The starting design is an antibody Fv set against a KH domain-containing protein from Chromobacterium, where it covers a group of strands and reaches the neighbouring helices. None of these binders has been made or assayed, so all structures and binding effects are predictions.

Target sequence: MATTIAQEIHRLKMLSNQIESLIKKETGANIEWTFRGQGNERFTISGTPDDVNAAVAFSAKMNSLRLEEPIVYDEELDTSFAYLCK

Starting Fv: VH: QVQLVQSGAEVKKPGASVKVSCKGSGYTFKHYFMHWVRQAPGQRLEWIGEIDAYDRETKYNQKFKGRVTLTVDISASTAYMELSSLRSEDTAVYYCARRLPGLQGIFQIWGQGTLVTVSS VL: DVVMTQSPLSLPVTPGEPASISCRSSQSLVNSQGFTYLNWYLQKPGQSPQLLIYGASNRASGVPDRFSGSGSGTDFTLKISRVEAEDVGVYYCMQGLEYPWTFGQGTKVEIK

Predicted complex (target, then binder):
Amino acid sequence: MATTIAQEIHRLKMLSNQIESLIKKETGANIEWTFRGQGNERFTISGTPDDVNAAVAFSAKMNSLRLEEPIVYDEELDTSFAYLCK
Amino acid sequence: QVQLVQSGAEVKKPGASVKVSCKGSGYTFKHYFMHWVRQAPGQRLEWIGEIDAYDRETKYNQKFKGRVTLTVDISASTAYMELSSLRSEDTAVYYCARRLPGLQGIFQIWGQGTLVTVSS
Amino acid sequence: DVVMTQSPLSLPVTPGEPASISCRSSQSLVNSQGFTYLNWYLQKPGQSPQLLIYGASNRASGVPDRFSGSGSGTDFTLKISRVEAEDVGVYYCMQGLEYPWTFGQGTKVEIK
Repeated sequence: MATTIAQEIHRLKMLSNQIESLIKKETGANIEWTFRGQGNERFTISGTPDDVNAAVAFSAKMNSLRLEEPIVYDEELDTSFAYLCK
Repeated sequence: QVQLVQSGAEVKKPGASVKVSCKGSGYTFKHYFMHWVRQAPGQRLEWIGEIDAYDRETKYNQKFKGRVTLTVDISASTAYMELSSLRSEDTAVYYCARRLPGLQGIFQIWGQGTLVTVSS
Repeated sequence: DVVMTQSPLSLPVTPGEPASISCRSSQSLVNSQGFTYLNWYLQKPGQSPQLLIYGASNRASGVPDRFSGSGSGTDFTLKISRVEAEDVGVYYCMQGLEYPWTFGQGTKVEIK
């Protein structure tokens, strides 16, 4: 059967929840996820530098999310963020 | 040093449009959202909308339904807010504010504000 | 829209005394990941707003430790342990959970 855009959006969101849970379980990282794009195929994660680094490293190792830009550090809030995609 | 510098005060008649600019410096412009917030005299702050400089996606407060357009010029590190069909109740100070991705509602850096006066 | 309600709306204070500002939201500001989207801003006379507290309780960079935020869910408090003359202005709570993002009415703190 052909997958509708709505079905694909739901599948991508469910996959991200699984990835988020695995990252938290395996690394202890506390990160905030923000879905981006029409189909939620892109993600922004935010958190402490150590947490974001851990999440990115785990994602690359296990779940095939790709980093779109180098990780960004904002010194005003001592916060890192990263742009990821499937 | 991170800084947002807005265009100067404007006086407009009802029915006109206004375009306020906000130039960012000291940071990589495309990595941050730009928000717009206004404050009518003696009133609370009111969120207008946001634009993600990374992919130009926008969200607007429905109160402004079709009258507001947010844009960016990445090469000029400048965000723009255009408000059309101006009414006297649109008289306010308009601020731009920068936000990190994710940290919703956290505006660490603000522009100096632009007074827009709408009078007949 | 999420309604943000502050009290008091006017707060005259004597320097050196504590001050407390209450903020209530019409719905919980905690998302499914456990983050709280309640922020506090100070607008000093003639200035742009400045961030004081984010995530209900985290002080922004450069904010003195006499400022503290607390609360959860729908009820939040900003406290100033010892008010100084430079603390005068209008304090706003703000929610960043649901679009459109909304601010409280403001609490004007002034020296009496």

HC and LC denote the binder's heavy and light chains, numbered sequentially rather than by an antibody scheme. In CDR-H3, HC Leu100 and Pro101 cover a largely nonpolar patch around target Leu77, Thr79 and Phe81. Salt bridges join HC Lys30 to target Glu69, HC Arg98 to target Asp74, and HC Asp52 and Asp55 to target Arg36. CDR-L1 meets target Glu20, Ile31 and Glu32. Each variant is built on, and compared with, the current lead.

## HC F33I, E57D and Q108E

With HC F33I, E57D and Q108E, predicted affinity is far lower, and the starting design remains the current lead. In the lead, HC Glu57 hydrogen-bonds to the backbone of target Gly37, HC Gln108 rests against target Glu76 and Leu77, and HC Phe33 makes no lasting target contact. The variant cannot be placed reliably. A shorter reach at HC 57 or charge repulsion at HC 108 could contribute.

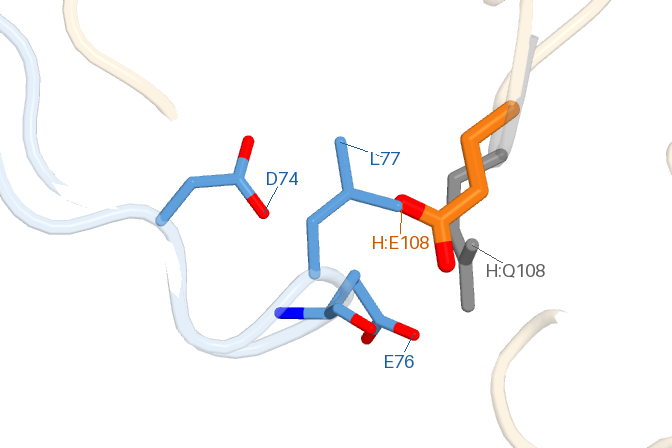
HC Q108E near target Asp74, Glu76 and Leu77, with the old side chain gray, the new one orange and target residues blue. Only one of the repeated predictions is pictured each time, with dashes for its possible hydrogen bonds; only those that persist from model to model count as bonds in the text.

## HC K30N and LC F35Y

Pairing HC K30N with LC F35Y is predicted to diminish binding greatly, so neither is kept. No dependable binding arrangement emerges. Neutral asparagine cannot reproduce the HC Lys30 salt bridge to target Glu69, while tyrosine adds a hydroxyl where LC Phe35 lies against target Ile31 and Glu32. Either substitution could be responsible.

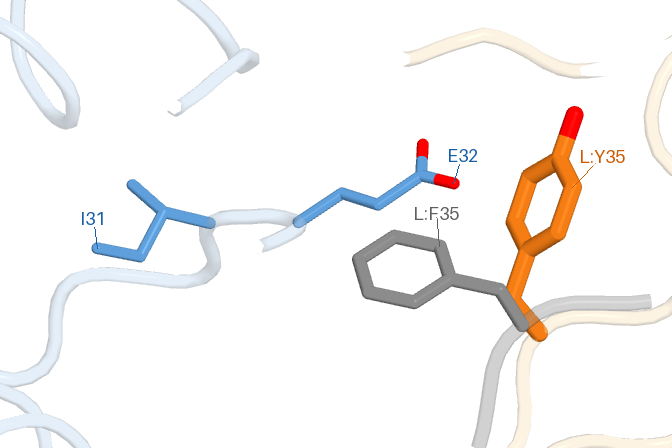
LC F35Y beside target Ile31 and Glu32, with the variant overlaid on the earlier design's pose.

## HC L103P and LC Q33N

The modelled interface improves with HC L103P and LC Q33N, and this variant becomes the current lead. The shorter LC Asn33 keeps the contact with target Glu20 and adds a hydrogen bond to it. HC Pro103 gives up leucine's contact with target Thr79 and only grazes target Glu32 and Ser46, though it may stiffen the loop.

Elsewhere, hydrogen bonds form from LC Asn31 to target Asn17 and from the LC Leu97 backbone to target Lys13. HC Pro101 loses its backbone bond to target Ser46, and HC Gln108 leaves target Glu76.

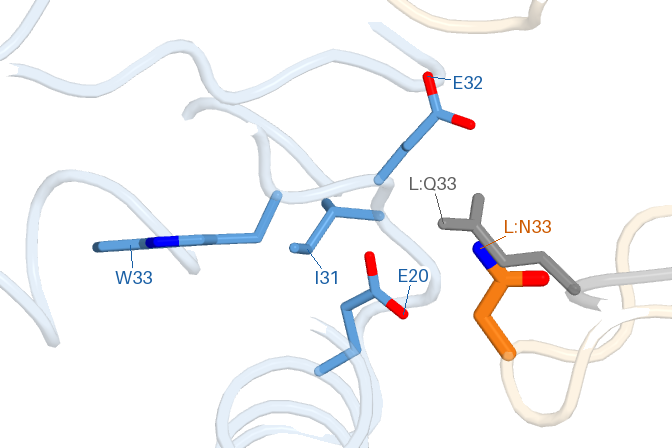
LC Q33N with target Glu20, Ile31, Glu32 and Trp33.

## LC S32V

LC S32V is predicted to boost binding and is carried forward. Serine hydrogen-bonds to Asn17 on a target helix, whereas valine nestles against that residue. LC Asn31 gains a hydrogen bond to target Glu20, and the LC Leu97 bond to target Lys13 disappears. The benefit may come from a closer fit of CDR-L1 along the helix.

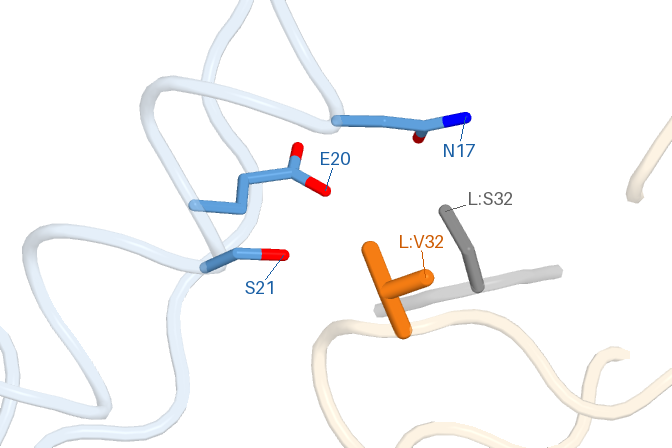
LC S32V beside target Asn17, Glu20 and Ser21.

## HC L100P and Q104Y, LC V32S

Predicted affinity is higher with HC L100P, HC Q104Y and the reversion LC V32S, making this the current lead. HC Pro100 retains only target Leu77 from leucine's reach across Leu77, Thr79 and Phe81. HC Tyr104 loses glutamine's hydrogen bond to target Glu32 and finds no stable partner, while LC Ser32 bonds to target Asn17 again.

HC Pro103 now settles against target Glu32 and Ser46, although other contacts lapse, including that of HC His31 with target Phe81. The contacts do not readily explain the gain; a more favorable CDR-H3 shape is one possibility.

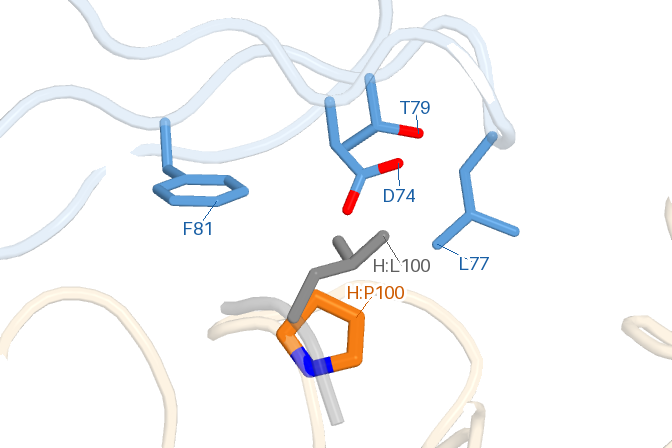
HC L100P among target Asp74, Leu77, Thr79 and Phe81.

## HC Y54E and E57D, LC N33Q

The modelled interface deteriorates sharply with HC Y54E, HC E57D and LC N33Q, and the current lead stands. In the lead, HC Tyr54 lies against target Arg36 and Tyr83 and hydrogen-bonds to target Glu68 and Glu69, which would probably repel a glutamate. The other substitutions may disturb contacts with target Gly37 and Glu20, but the variant yields no trustworthy complex to inspect.

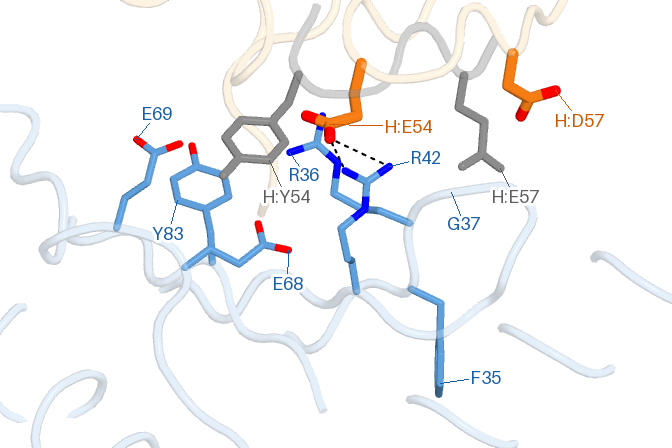
HC Y54E and E57D near target Arg36, Gly37, Glu68, Glu69 and Tyr83.

## LC N31H and N33Q

Together, LC N31H and N33Q give much lower predicted affinity and are dropped. LC His31, like the asparagine before it, only skims the target, and LC Gln33 still meets target Glu20. However, HC Pro103 and LC Tyr37 both lose their packing against target Glu32, suggesting that extra bulk in CDR-L1 unsettles the neighbouring interface.

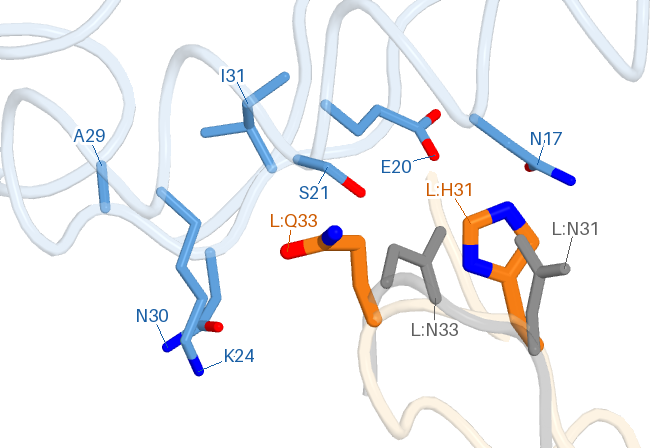
LC N31H and N33Q facing target Asn17, Glu20, Ser21 and Lys24.

## HC F107L

HC F107L is predicted to diminish binding, so phenylalanine stays. Neither side chain touches the target consistently, and the contacts offer no explanation. The aromatic ring may support CDR-H3 from within the Fv.

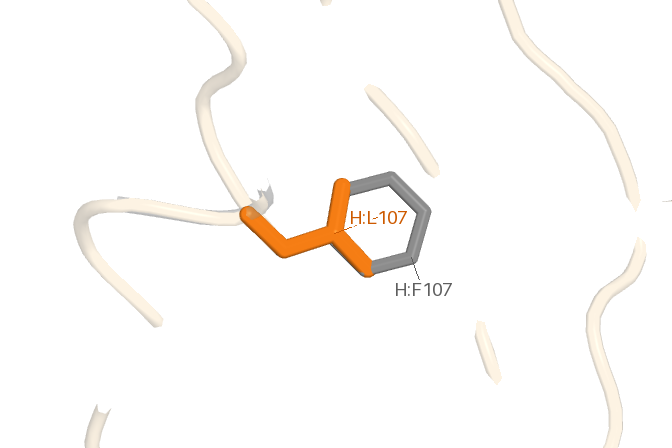
HC F107L, with no target residue near enough to draw.

## HC G102Y and Q108L, LC S32Y

For HC G102Y, HC Q108L and LC S32Y, predicted affinity is far lower, and the current lead is unchanged. HC Tyr102 presses against target Leu77 and Thr79, where glycine has little contact. HC Leu108 meets target Glu76 but forfeits glutamine's hydrogen bond to target Asp74 and its contact with Leu77. LC Tyr32 trades a hydrogen bond to target Asn17 for packing, and LC Tyr54 loses target Leu77. The added bulk apparently fails to repay these losses.

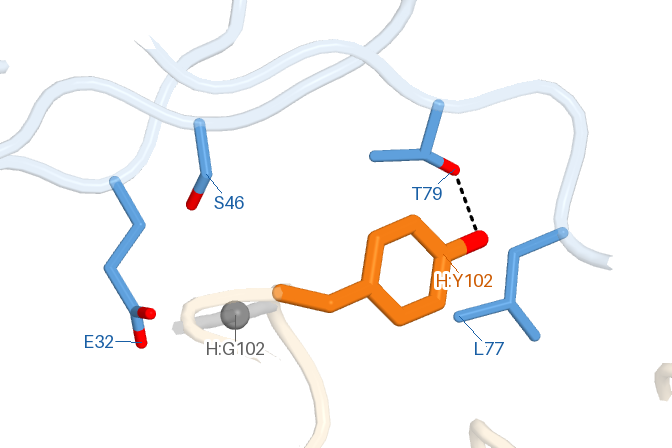
HC G102Y with target Glu32, Ser46, Leu77 and Thr79.

## HC K30D

With HC K30D alone, the modelled interface deteriorates severely, and lysine is retained. The salt bridge to target Glu69 vanishes, and aspartate, probably repelled, finds no replacement. The losses spread: HC His31 leaves target Val72, HC Tyr32 loses its hydrogen bond to target Asp74, and HC Pro100 leaves target Leu77. A new contact between HC Tyr54 and target Arg42 does not compensate. Together with the variant containing K30N, this suggests that the positive charge anchors CDR-H1.

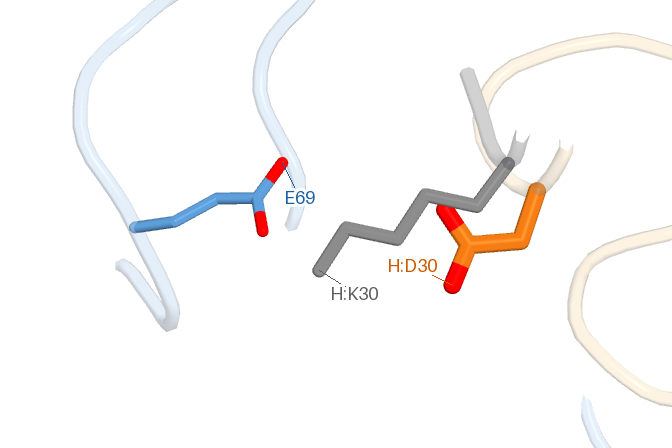
HC K30D opposite target Glu69.

## HC D55E and P100Y, LC Y37Q

Combining HC D55E, HC P100Y and LC Y37Q is predicted to diminish binding steeply, and none is adopted. The variant's position on the target is uncertain. In the current lead, HC Asp55 is peripheral, HC Pro100 touches target Leu77, and LC Tyr37 both leans on and hydrogen-bonds to target Glu32. Crowding at HC 100 and loss of the ring at LC 37 are both plausible causes.

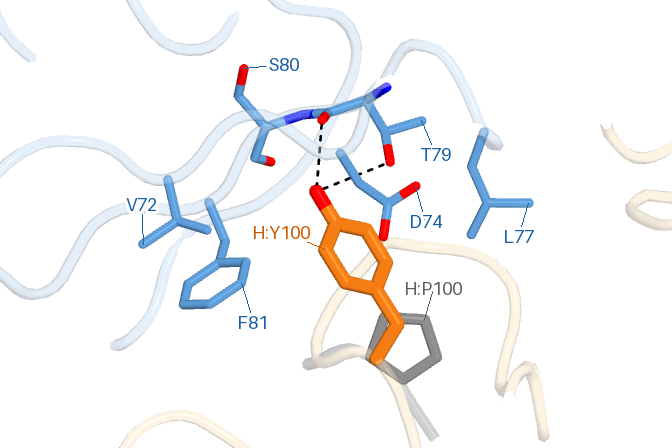
HC P100Y near target Val72, Asp74, Leu77, Thr79 and Phe81.

## HC P103L

The reversion HC P103L gives lower predicted affinity, so proline remains. Leucine exchanges proline's packing against target Glu32 and Ser46 for contact with target Thr79 and a backbone hydrogen bond to Glu32. HC Pro101 also regains its backbone bond to target Ser46. Since these bonds are not enough, proline's advantage may lie in its compact fit or its restraint of the loop.

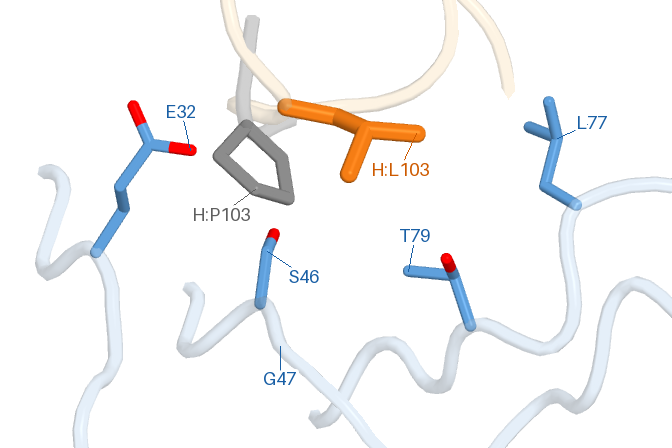
HC P103L among target Glu32, Ser46, Gly47, Leu77 and Thr79.

## HC P101V and G102H

The modelled interface deteriorates when HC P101V is combined with G102H, and the pair is set aside. HC Val101 keeps proline's contact with target Phe81 and adds Thr44, while HC His102 reaches target Leu77 and Thr79. In CDR-H1, HC His31 gains target Phe81 but loses its packing and backbone hydrogen bond with target Tyr83, and HC Tyr32 loses Phe81. A bulkier CDR-H3 may displace the adjacent loop.

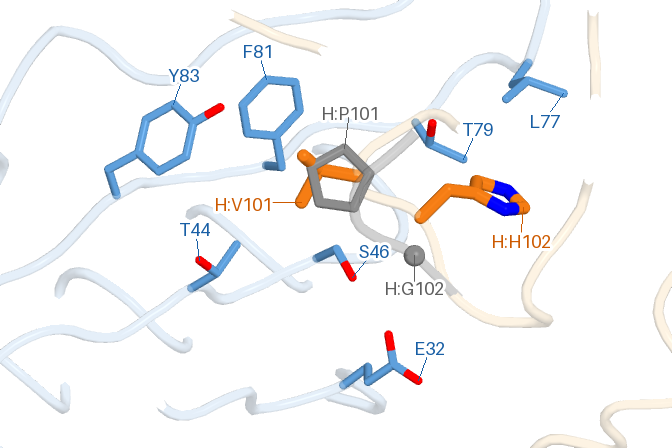
HC P101V and G102H with target Thr44, Leu77, Thr79, Phe81 and Tyr83.

## HC Y54G

Predicted affinity is much lower with HC Y54G, which is not kept. Glycine merely brushes target Arg36 and Arg42, losing tyrosine's packing against target Arg36 and Tyr83 and its hydrogen bonds to Glu68 and Glu69. New hydrogen bonds from HC Pro101 to target Ser46 and from HC Gln108 to target Glu76 do not make up the difference. Tyrosine seems suited here because it offers both a flat surface and a donor for the acids.

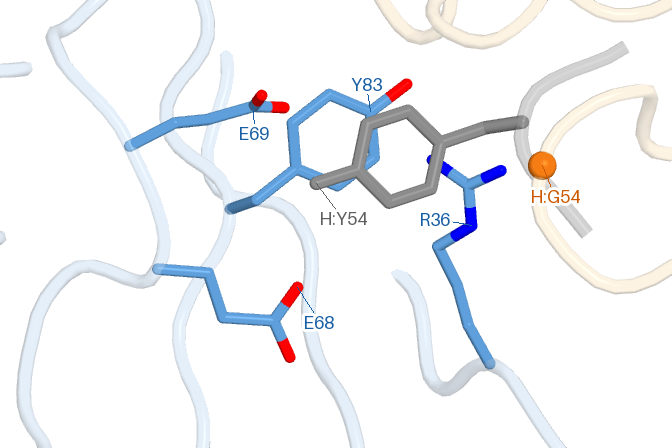
HC Y54G beside target Arg36, Glu68, Glu69 and Tyr83.

## LC N33Q

On its own, LC N33Q is predicted to diminish binding greatly, and asparagine stays. Both amides lie against target Glu20, but with glutamine, HC Pro103 loses its packing against target Glu32 and Ser46, as does HC His31 against target Glu69. One extra methylene may therefore shift how the Fv sits. This fits the earlier gain with Q33N and the losses in both combinations containing N33Q.

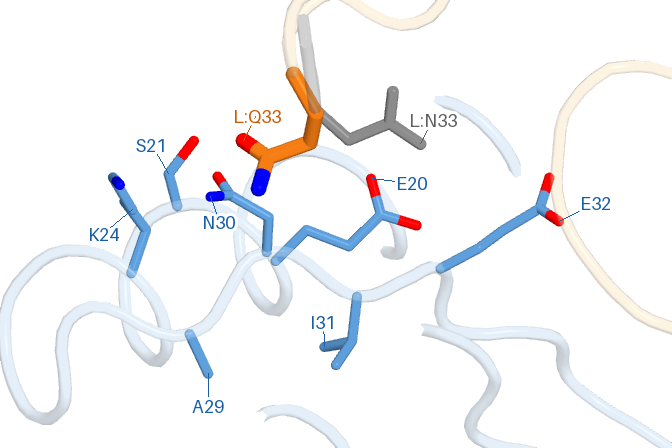
LC N33Q near target Glu20, Lys24, Asn30, Ile31 and Glu32.

## The resulting design and what the target favors

The best design carries HC L100P, L103P and Q104Y with LC Q33N. Its predicted affinity is far higher than that of the starting design, and its interface is modelled with confidence.

Final Fv: VH: QVQLVQSGAEVKKPGASVKVSCKGSGYTFKHYFMHWVRQAPGQRLEWIGEIDAYDRETKYNQKFKGRVTLTVDISASTAYMELSSLRSEDTAVYYCARRPPGPYGIFQIWGQGTLVTVSS VL: DVVMTQSPLSLPVTPGEPASISCRSSQSLVNSNGFTYLNWYLQKPGQSPQLLIYGASNRASGVPDRFSGSGSGTDFTLKISRVEAEDVGVYYCMQGLEYPWTFGQGTKVEIK

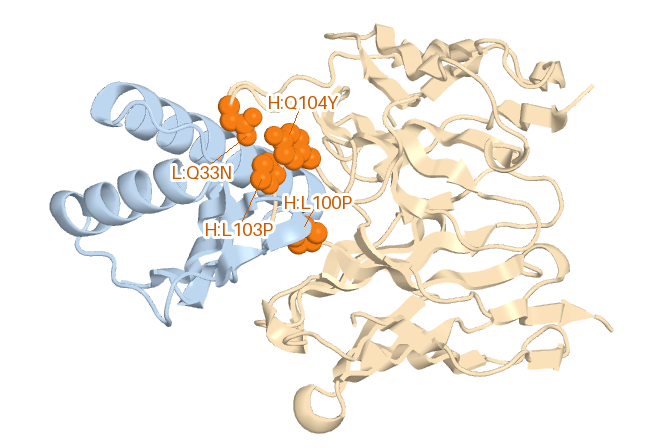
The whole final complex, with the target pale blue, the binder pale orange and side chains that differ from the start as orange spheres.

At the target's acidic Glu68 and Glu69 loop, the predictions favor a positive side chain at HC 30 and tyrosine at HC 54. Against target Glu20, they favor the short amide of asparagine at LC 33. Across the strands and target Leu77, they prefer a compact, proline-rich CDR-H3. Single substitutions support HC Pro103 and Phe107, whereas HC Pro100 and Tyr104 improve the model only as part of a combination.

The favored interface also keeps HC Tyr32, Arg98 and Gln108 as polar partners for target Asp74, HC His31 against target Tyr83, and LC Tyr37 on target Glu32, and it pairs LC Glu98 with target Lys13. None of these is tested in isolation. LC 32 accommodates a small residue, either serine or valine.

The predictions argue against an acid at HC 30, removing the ring at HC 54 or HC 107, and lengthening LC 33. Less certainly, they disfavor bulky rings at HC 100 and HC 102, even where these add contact with the target.